The target is CheX, a bacterial chemotaxis protein, here from an unclassified Ammoniphilus.

Its sequence, which may cover just one domain, is: MDEKIAPIIEGTLESISTIIPLPVSFQSPTWFKAPVHQKELGVLVSLTGDLHIRFILDGKMDTLCKLGESMFGMQLDNQMLESFAGELGNMIVGNLSTYLAGRGYVIDITPPTVMVGETKLYGFDQAVSIPFEMETIGQLNMVIIIDKD

The site is built from helices and their adjoining loops. M71, F72, M74, M80, F84 and M91 form a hydrophobic patch, with S83, E87 and N90 alongside. The stretch from S17 to P21 and the loop from G73 to Q75 offer backbone groups for hydrogen bonding.

The binder is an antibody Fv, and its starting chains are: VH: DVQLQESGPSLVKPSQTLSLTCSVTGDSNKNYLWSWIRKFPGNRLEYMGFVFQHFLSAYNPSLKSRISITRDTSKNQYYLDLNSVTTEDTATYYCANSRKGYWGQGTLVTVSA VL: DIVLTQSPATLSVTPGNSVSLSCRASQSIGDSLHWYQQKSHESPRLLIKYGSDSISGIPSRFSGSGSGTDFTLSINSVETEDFGMYFCQQNYSFPTTFGGGTKLEIK

Backbone model:
């Protein structure tokens, strides 16, 4: 494994736990090759500069709806839900970027891109899937896309 | 212990813009959702809208495009702008964290010529 | 918008007695109903969330029940500090709305 990915994974787990105001449990990271199969809703956020990493927050609409209701105290309509997903992805990767800056990286974050509907994403060699569970809410998945060396 | 404090003018003339500030103190780092709610004479409450972190906001359709709710991340402050006010906008205005049920003390704003 | 109708508008009670406050929604809202108390010169205080879920720091004499369209706030053995206004709020759909309130006053 690339030695550079371990702090990225560790930082991602910490960022998710910090940003989401509920107990979060993580499944073991799983490596896979292209494509990424996104079923319903995904949020693409990238780090640029010293690191070039793509993050995809992937999940079912129902799970994001329940998480949104928990965080807002009200139900979100579809347009609000898509904006919430984008904000959530931005918050997780933004917090991770702060963690990495503390470790000496000079990096920037891109605006979030919300992808609606079934999508297959290619153009990478390896990726890591990190599923995480929020009790009574459901599961989301963070995908970290690693380019070939 | 989060504390919210509204500030701004207590008197605004019709057709002008009402601008209020909510200052948040305490542990607000995990509180992403900030709302404005107003209480009219006669005890009717109206949820005006919210801002969530940076990009997500939504407004009560009853206020149409008159309302804007924004955030200054550097000051931990949240703002309400309500344009083209009329005497029917006279109310006590509260900022609130809807997720936690926290409310400011409220500020009475009177719209009068 | 979802309309919440609270009844009665005013409820007079002798301290030590128990009361029930009603909130009726214009459509089913599941359990997405919250109760607030507002005393004179104070901000609203959240008492009950999601129809019946307790809030830390709220006396156990406050309880909520109901779902769908009919919700009840119960106060067992009313104390003198309980007098004031009580509002229900729905969070089922945006914009969230409030009931007109019930005034709880000393008999």

Numbering runs sequentially along each chain. Binder residues are marked heavy or light, and unmarked residues belong to the target. Every structure and every effect on binding here is a model's prediction, presumably a sensible one, and none is measured.

At the start, heavy F50, F52 and L56 of CDR-H2 cover much of the hydrophobic patch. Heavy Y32 hydrogen bonds to the I19 backbone, while light N91, Y92 and F94 of CDR-L3 meet the loop around M74. Each candidate is made from the best design so far, the incumbent, and compared with it.

What does heavy H54E + heavy R99Y do to the starting design? The modelled interaction gets stronger, and this candidate becomes the incumbent. In CDR-H3, heavy R99 gives up a hydrogen bond to the P21 backbone and its packing on P21 and M71, and the tyrosine settles against G73. Glycine has no side chain, so it may offer a ring a flat place to rest. In CDR-H2, heavy E54 only grazes E87, where the histidine had a hydrogen bond through its backbone. Heavy F50 also reaches M80. The gain can't be assigned to either edit alone.

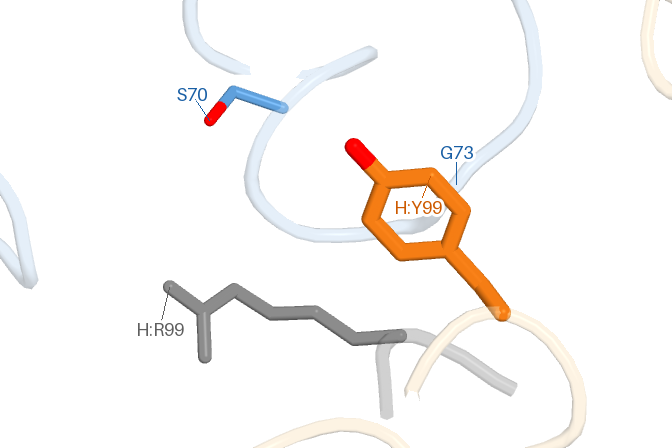
Heavy R99Y near S70 and G73, with the old binder overlaid on the new pose, the old side chain gray, the new one orange and target residues blue. Each close-up shows one of several predicted models, with close polar atoms joined by dashes; some don't hold up in repeat predictions, and the text doesn't count them.

How about heavy F50W + heavy F52M, both in CDR-H2? The pair is predicted to be severely damaging. In the incumbent, heavy F50 lies on F72, M74 and M80, and heavy F52 on M71, F72, F84, E87 and M91. The candidate has no reliable pose, so its contacts can't be read. Enlarging one ring while swapping its neighbor for a flexible chain plausibly spoils a close fit.

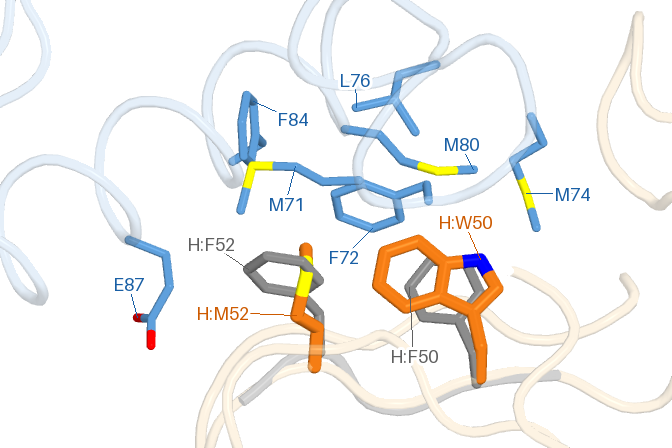
Heavy F50W + heavy F52M on the earlier pose, with M71, F72, M74, M80, F84 and E87.

Where does heavy Y99L + light F94I lead? To a much weaker modelled interaction. The edits remove the CDR-H3 ring on G73 and the CDR-L3 ring on M74 and M80, and the model can no longer place the antibody with confidence. Both replacements are hydrophobic, but branched chains may be poor substitutes for a flat face in one or both places.

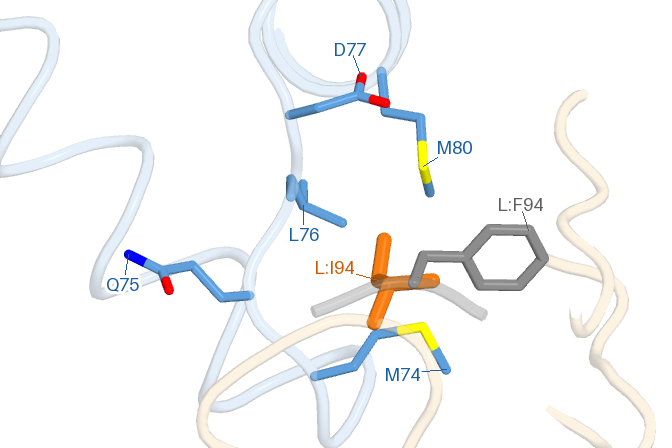
Light F94I with M74, Q75, L76, D77 and M80.

What happens with heavy Y32G + light Y50F? This is expected to hurt badly. Glycine in CDR-H1 makes no steady contact, whereas heavy Y32 bonds to the I19 backbone and packs on M71 and M91. The pose shifts, and heavy F52 and Q53 lose touch with E87. In CDR-L2, light F50 now lies on K66, T136 and I137, where the tyrosine only brushed E69. The new packing may simply reflect an antibody that has lost an anchor and moved.

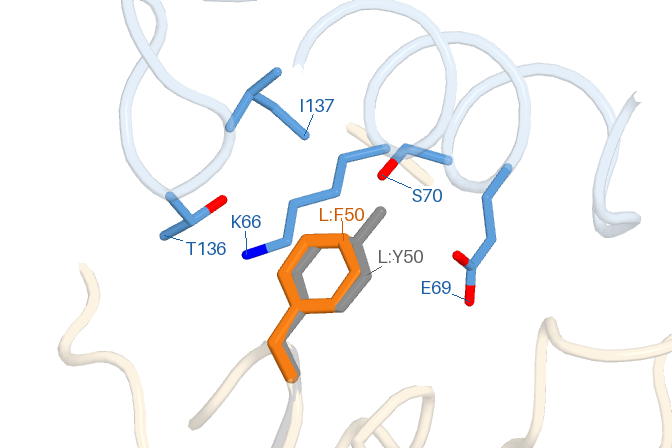
Light Y50F near K66, E69, S70, T136 and I137, with the old binder overlaid on the new pose.

And heavy L56N + light Y92S? The predicted damage is large, and no dependable pose emerges. The incumbent has heavy L56 against F72, S83 and F84, and light Y92 against Q75. An amide is a poor chemical match for phenylalanine rings, which makes the asparagine a suspect, although this pair can't separate it from the serine.

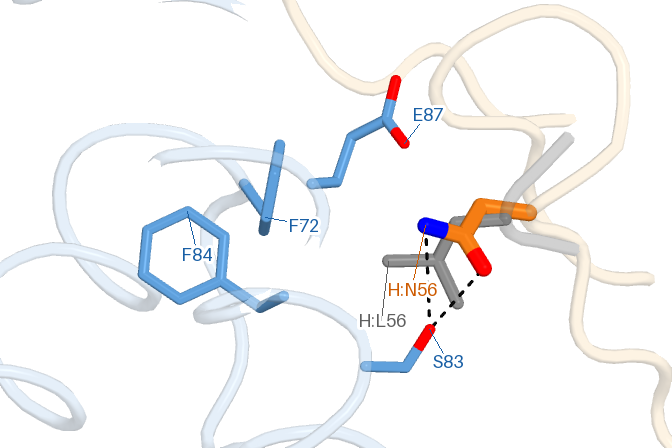
Heavy L56N with F72, S83, F84 and E87.

What comes of heavy Y99F + light F94Y, which removes one hydroxyl and adds another? The modelled interaction weakens sharply. Heavy F99 still rests on G73. Light Y94 keeps M74 but loses M80, and both light N91 and light Y92 let go of Q75. The visible losses cluster in CDR-L3, suggesting that a hydroxyl fits poorly beside the methionines, but a cost at heavy 99 remains possible.

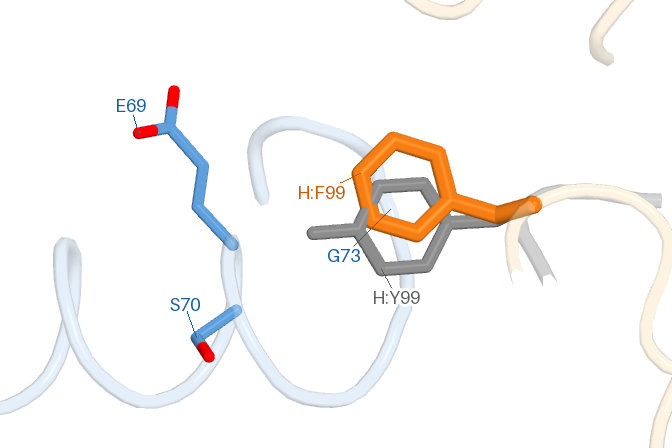
Heavy Y99F with E69, S70 and G73.

How does heavy L33F + light Y92W fare? It is predicted to be very damaging. Heavy L33 in CDR-H1 normally touches F72, and light Y92 touches Q75. With both enlarged, the model finds no convincing arrangement. Crowding is a reasonable guess, since heavy F50 and F52 already press on F72.

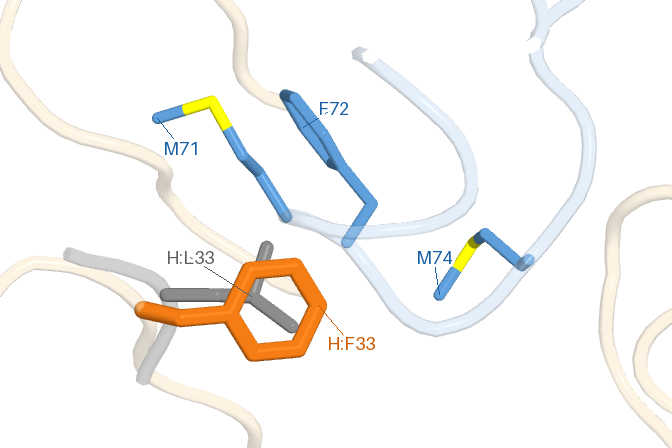
Heavy L33F on the earlier pose, with M71, F72 and M74.

What does heavy F55Y do on its own? It is expected to help, and it joins the incumbent. This CDR-H2 residue keeps its packing on E87, extends to P112, and now hydrogen bonds through its own backbone to S83 and E87. Heavy Y99 picks up M71, while heavy L56 slips off F72. Because the new bonds come from the backbone, the hydroxyl probably acts indirectly, perhaps by seating the loop better along this polar edge of the site.

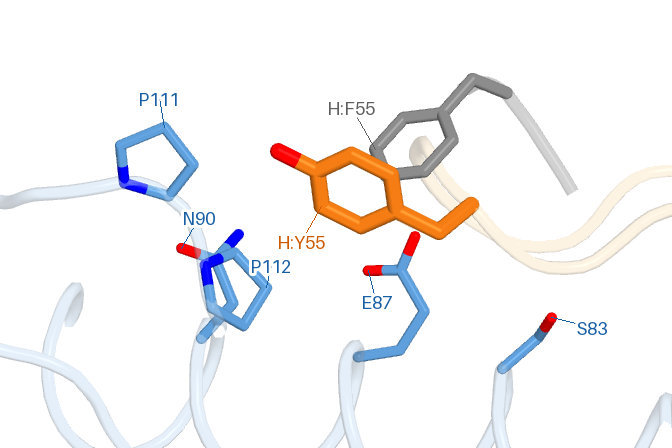
Heavy F55Y near S83, E87, N90 and P112, with the old binder overlaid on the new pose.

What about heavy Q53Y + heavy L56F in the same loop? The pair is predicted to be advantageous, and both edits carry forward. Heavy Y53 covers E87 and M91, as the glutamine did. Heavy F56 keeps the leucine's contacts with M80, S83 and F84 and adds F72 and E87, consistent with a larger ring filling the patch more completely. In CDR-H1, heavy K30 now packs on T18 and bonds to the S17 and T18 backbone. Some packing is lost, including heavy F50 on M74, heavy Y55 on P112 and heavy Y99 on M71. Either edit, or both, could be responsible for the gain.

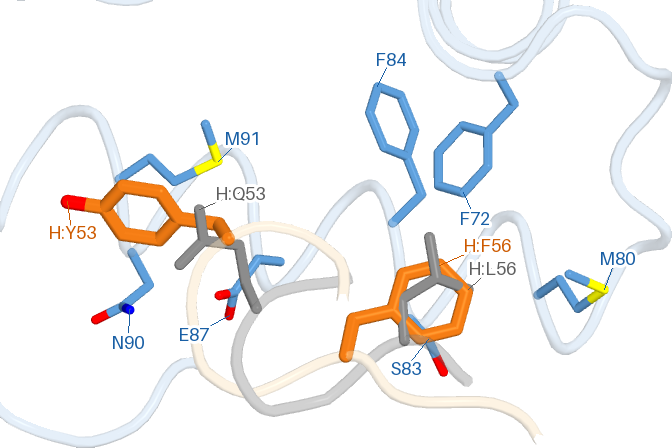
Heavy Q53Y + heavy L56F with F72, M80, S83, F84, E87 and M91.

What is the effect of heavy F56R + light Y50I? The modelled interaction becomes far weaker, with no trustworthy pose. Light Y50 only skims G73 in the incumbent, whereas heavy F56 is surrounded by F72, M80, S83, F84 and E87. Arginine could in principle pair with E87, but it would also bring a charge into hydrophobic surroundings. That seems the likelier problem, though the light edit isn't cleared.

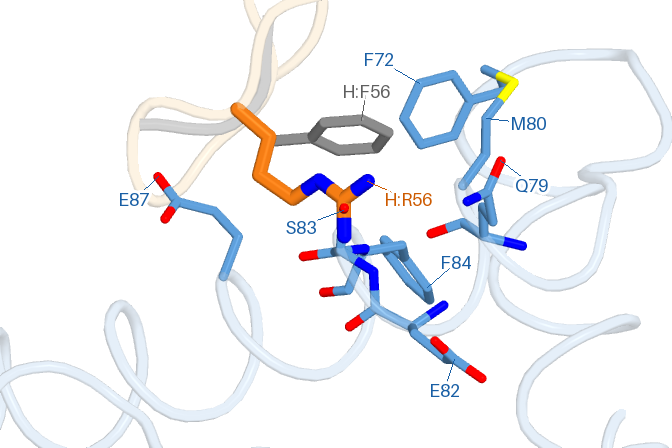
Heavy F56R on the earlier pose, with F72, M80, S83, F84 and E87.

What if light Y92S is made alone? It is predicted to be tolerated, with no real change, and the incumbent stays. By now the tyrosine only brushes M74 and Q75, and serine still brushes Q75. Light N91 regains a backbone-to-backbone hydrogen bond with Q75. The ring looks dispensable, which points to heavy L56N as the trouble in the earlier pairing, albeit on a different incumbent.

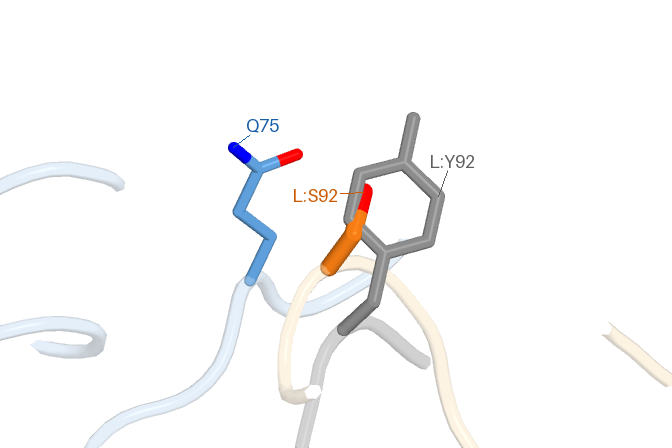
Light Y92S beside Q75.

How does heavy N31Y play out in CDR-H1? It is expected to hurt. Neither asparagine nor tyrosine holds a steady contact with the target, so direct contacts don't explain the result. However, heavy K30 next door loses its bond and packing with T18, and heavy Y99 comes off F72. The edit may disturb how the loop sits.

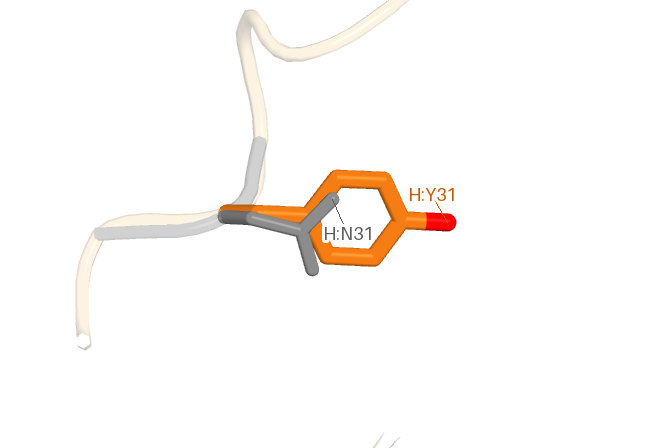
Heavy N31Y, with no target residue close enough to be drawn.

And heavy L33P, further along that loop? The modelled interaction gets weaker. Proline keeps the leucine's contact with F72 and adds M71, and heavy N31 moves in to bond with the T18 and I19 backbone. Meanwhile heavy K30 loses its hold on S17 and T18. Proline's constrained backbone may reshape CDR-H1, and the new contacts apparently don't make up for the change.

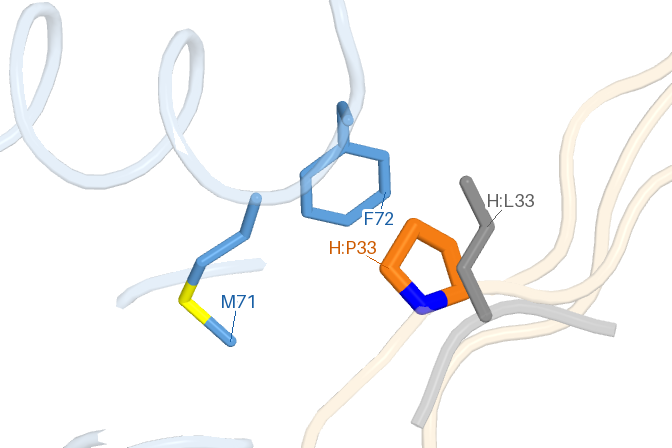
Heavy L33P with M71 and F72.

What follows from heavy F52I + heavy Y99F? A large predicted loss in binding. Heavy I52 touches only F72, abandoning the phenylalanine's contacts with M71, F84, E87 and M91, while heavy F99 lies on F72 and G73 just as the tyrosine did. Heavy Y32 gains contacts with P21, M71 and F72, but heavy K30 leaves S17 and T18. The missing ring at heavy 52 is the obvious suspect. Still, both candidates carrying heavy Y99F fare badly, so that hydroxyl can't be assumed expendable.

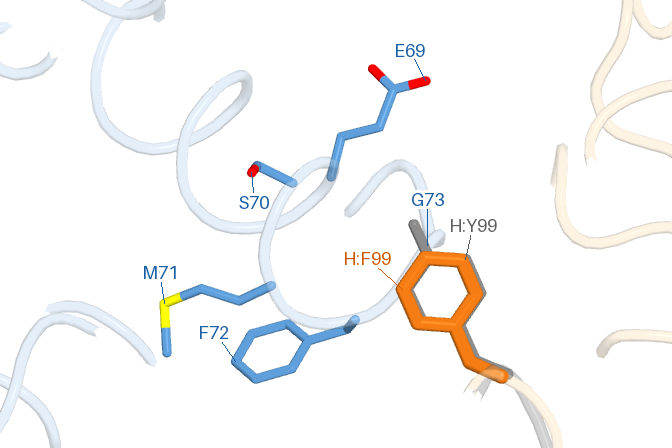
Heavy Y99F with E69, S70, M71, F72 and G73.

How does the model treat heavy Y32L + heavy E54M? The combination is expected to hurt a great deal. Heavy L32 retains M91 but loses the packing on I19 and M71, and it has no hydroxyl to offer the I19 backbone. Heavy K30 again detaches from S17 and T18. Heavy M54 makes the same backbone bond to E87 that the glutamate makes in the incumbent, and heavy F56 adds a similar one. The loss therefore seems to lie mainly with the tyrosine.

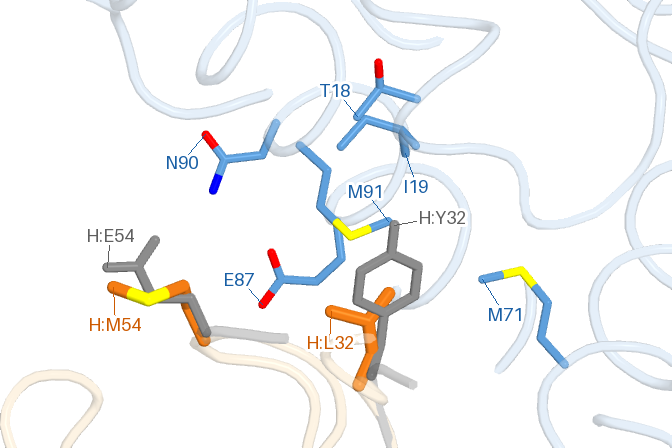
Heavy Y32L + heavy E54M with T18, I19, M71, E87, N90 and M91.

What about heavy F52A + light H34M? This is predicted to be highly damaging. Like isoleucine, alanine at heavy 52 reaches only F72. Neighbors find new partners, with heavy F50 on M74, heavy Y53 on M71 and heavy F56 on L76, while heavy K30 loses S17 and T18. Light 34 in CDR-L1 hardly meets G73 as either histidine or methionine. The space left by the phenylalanine is the most plausible cause.

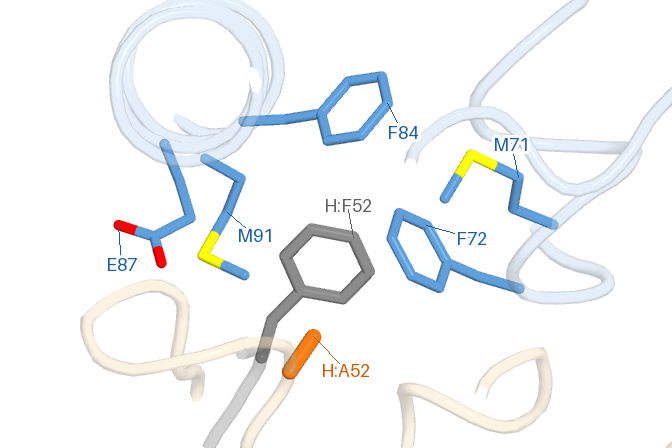
Heavy F52A with M71, F72, F84, E87 and M91.

The best design overall carries heavy Q53Y + H54E + F55Y + L56F + R99Y and an unchanged light chain. Its modelled interaction is far stronger than that of the starting design, and the model is confident about the interface.

Its chains are: VH: DVQLQESGPSLVKPSQTLSLTCSVTGDSNKNYLWSWIRKFPGNRLEYMGFVFYEYFSAYNPSLKSRISITRDTSKNQYYLDLNSVTTEDTATYYCANSYKGYWGQGTLVTVSA VL: DIVLTQSPATLSVTPGNSVSLSCRASQSIGDSLHWYQQKSHESPRLLIKYGSDSISGIPSRFSGSGSGTDFTLSINSVETEDFGMYFCQQNYSFPTTFGGGTKLEIK

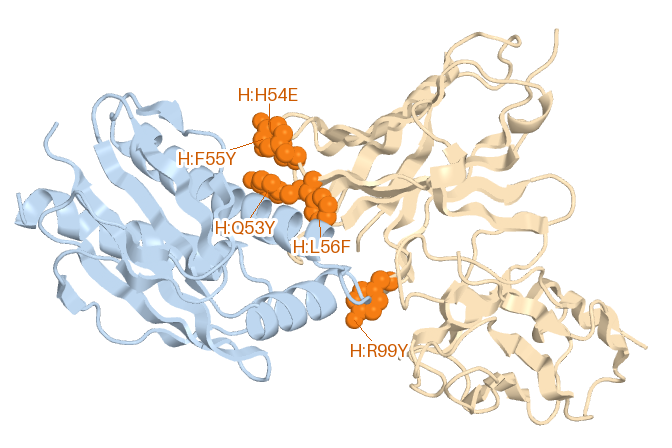
The whole final complex, with the target pale blue, the binder pale orange and the side chains that differ from the start as orange spheres.

For this target, the predictions favor aromatic rings spread over the methionine and phenylalanine patch. Phenylalanine at heavy 52 spans M71, F72, F84 and M91, supported by phenylalanines at heavy 50 and 56, leucine at heavy 33, and light F94 on M74 and M80. Tyrosine suits the edges: heavy 32 by the I19 backbone, heavy 53 and 55 along E87, and heavy 99 over G73. Only the preference at heavy 55 comes from an isolated edit, and the other ring preferences are inferred from pairs.

Around that core, the favored design bonds to exposed target backbone, with heavy K30 at S17, T18 and I20 and light N91 at F72 and G73. Heavy 54 bonds to E87 through its own backbone, so its side chain is less clearly prescribed, and light 92 can shrink to serine with little predicted effect. The predictions argue against losing the rings at heavy 32 and 52, putting polar or charged groups at heavy 56 or light 94, and altering CDR-H1 with tyrosine at heavy 31 or proline at heavy 33.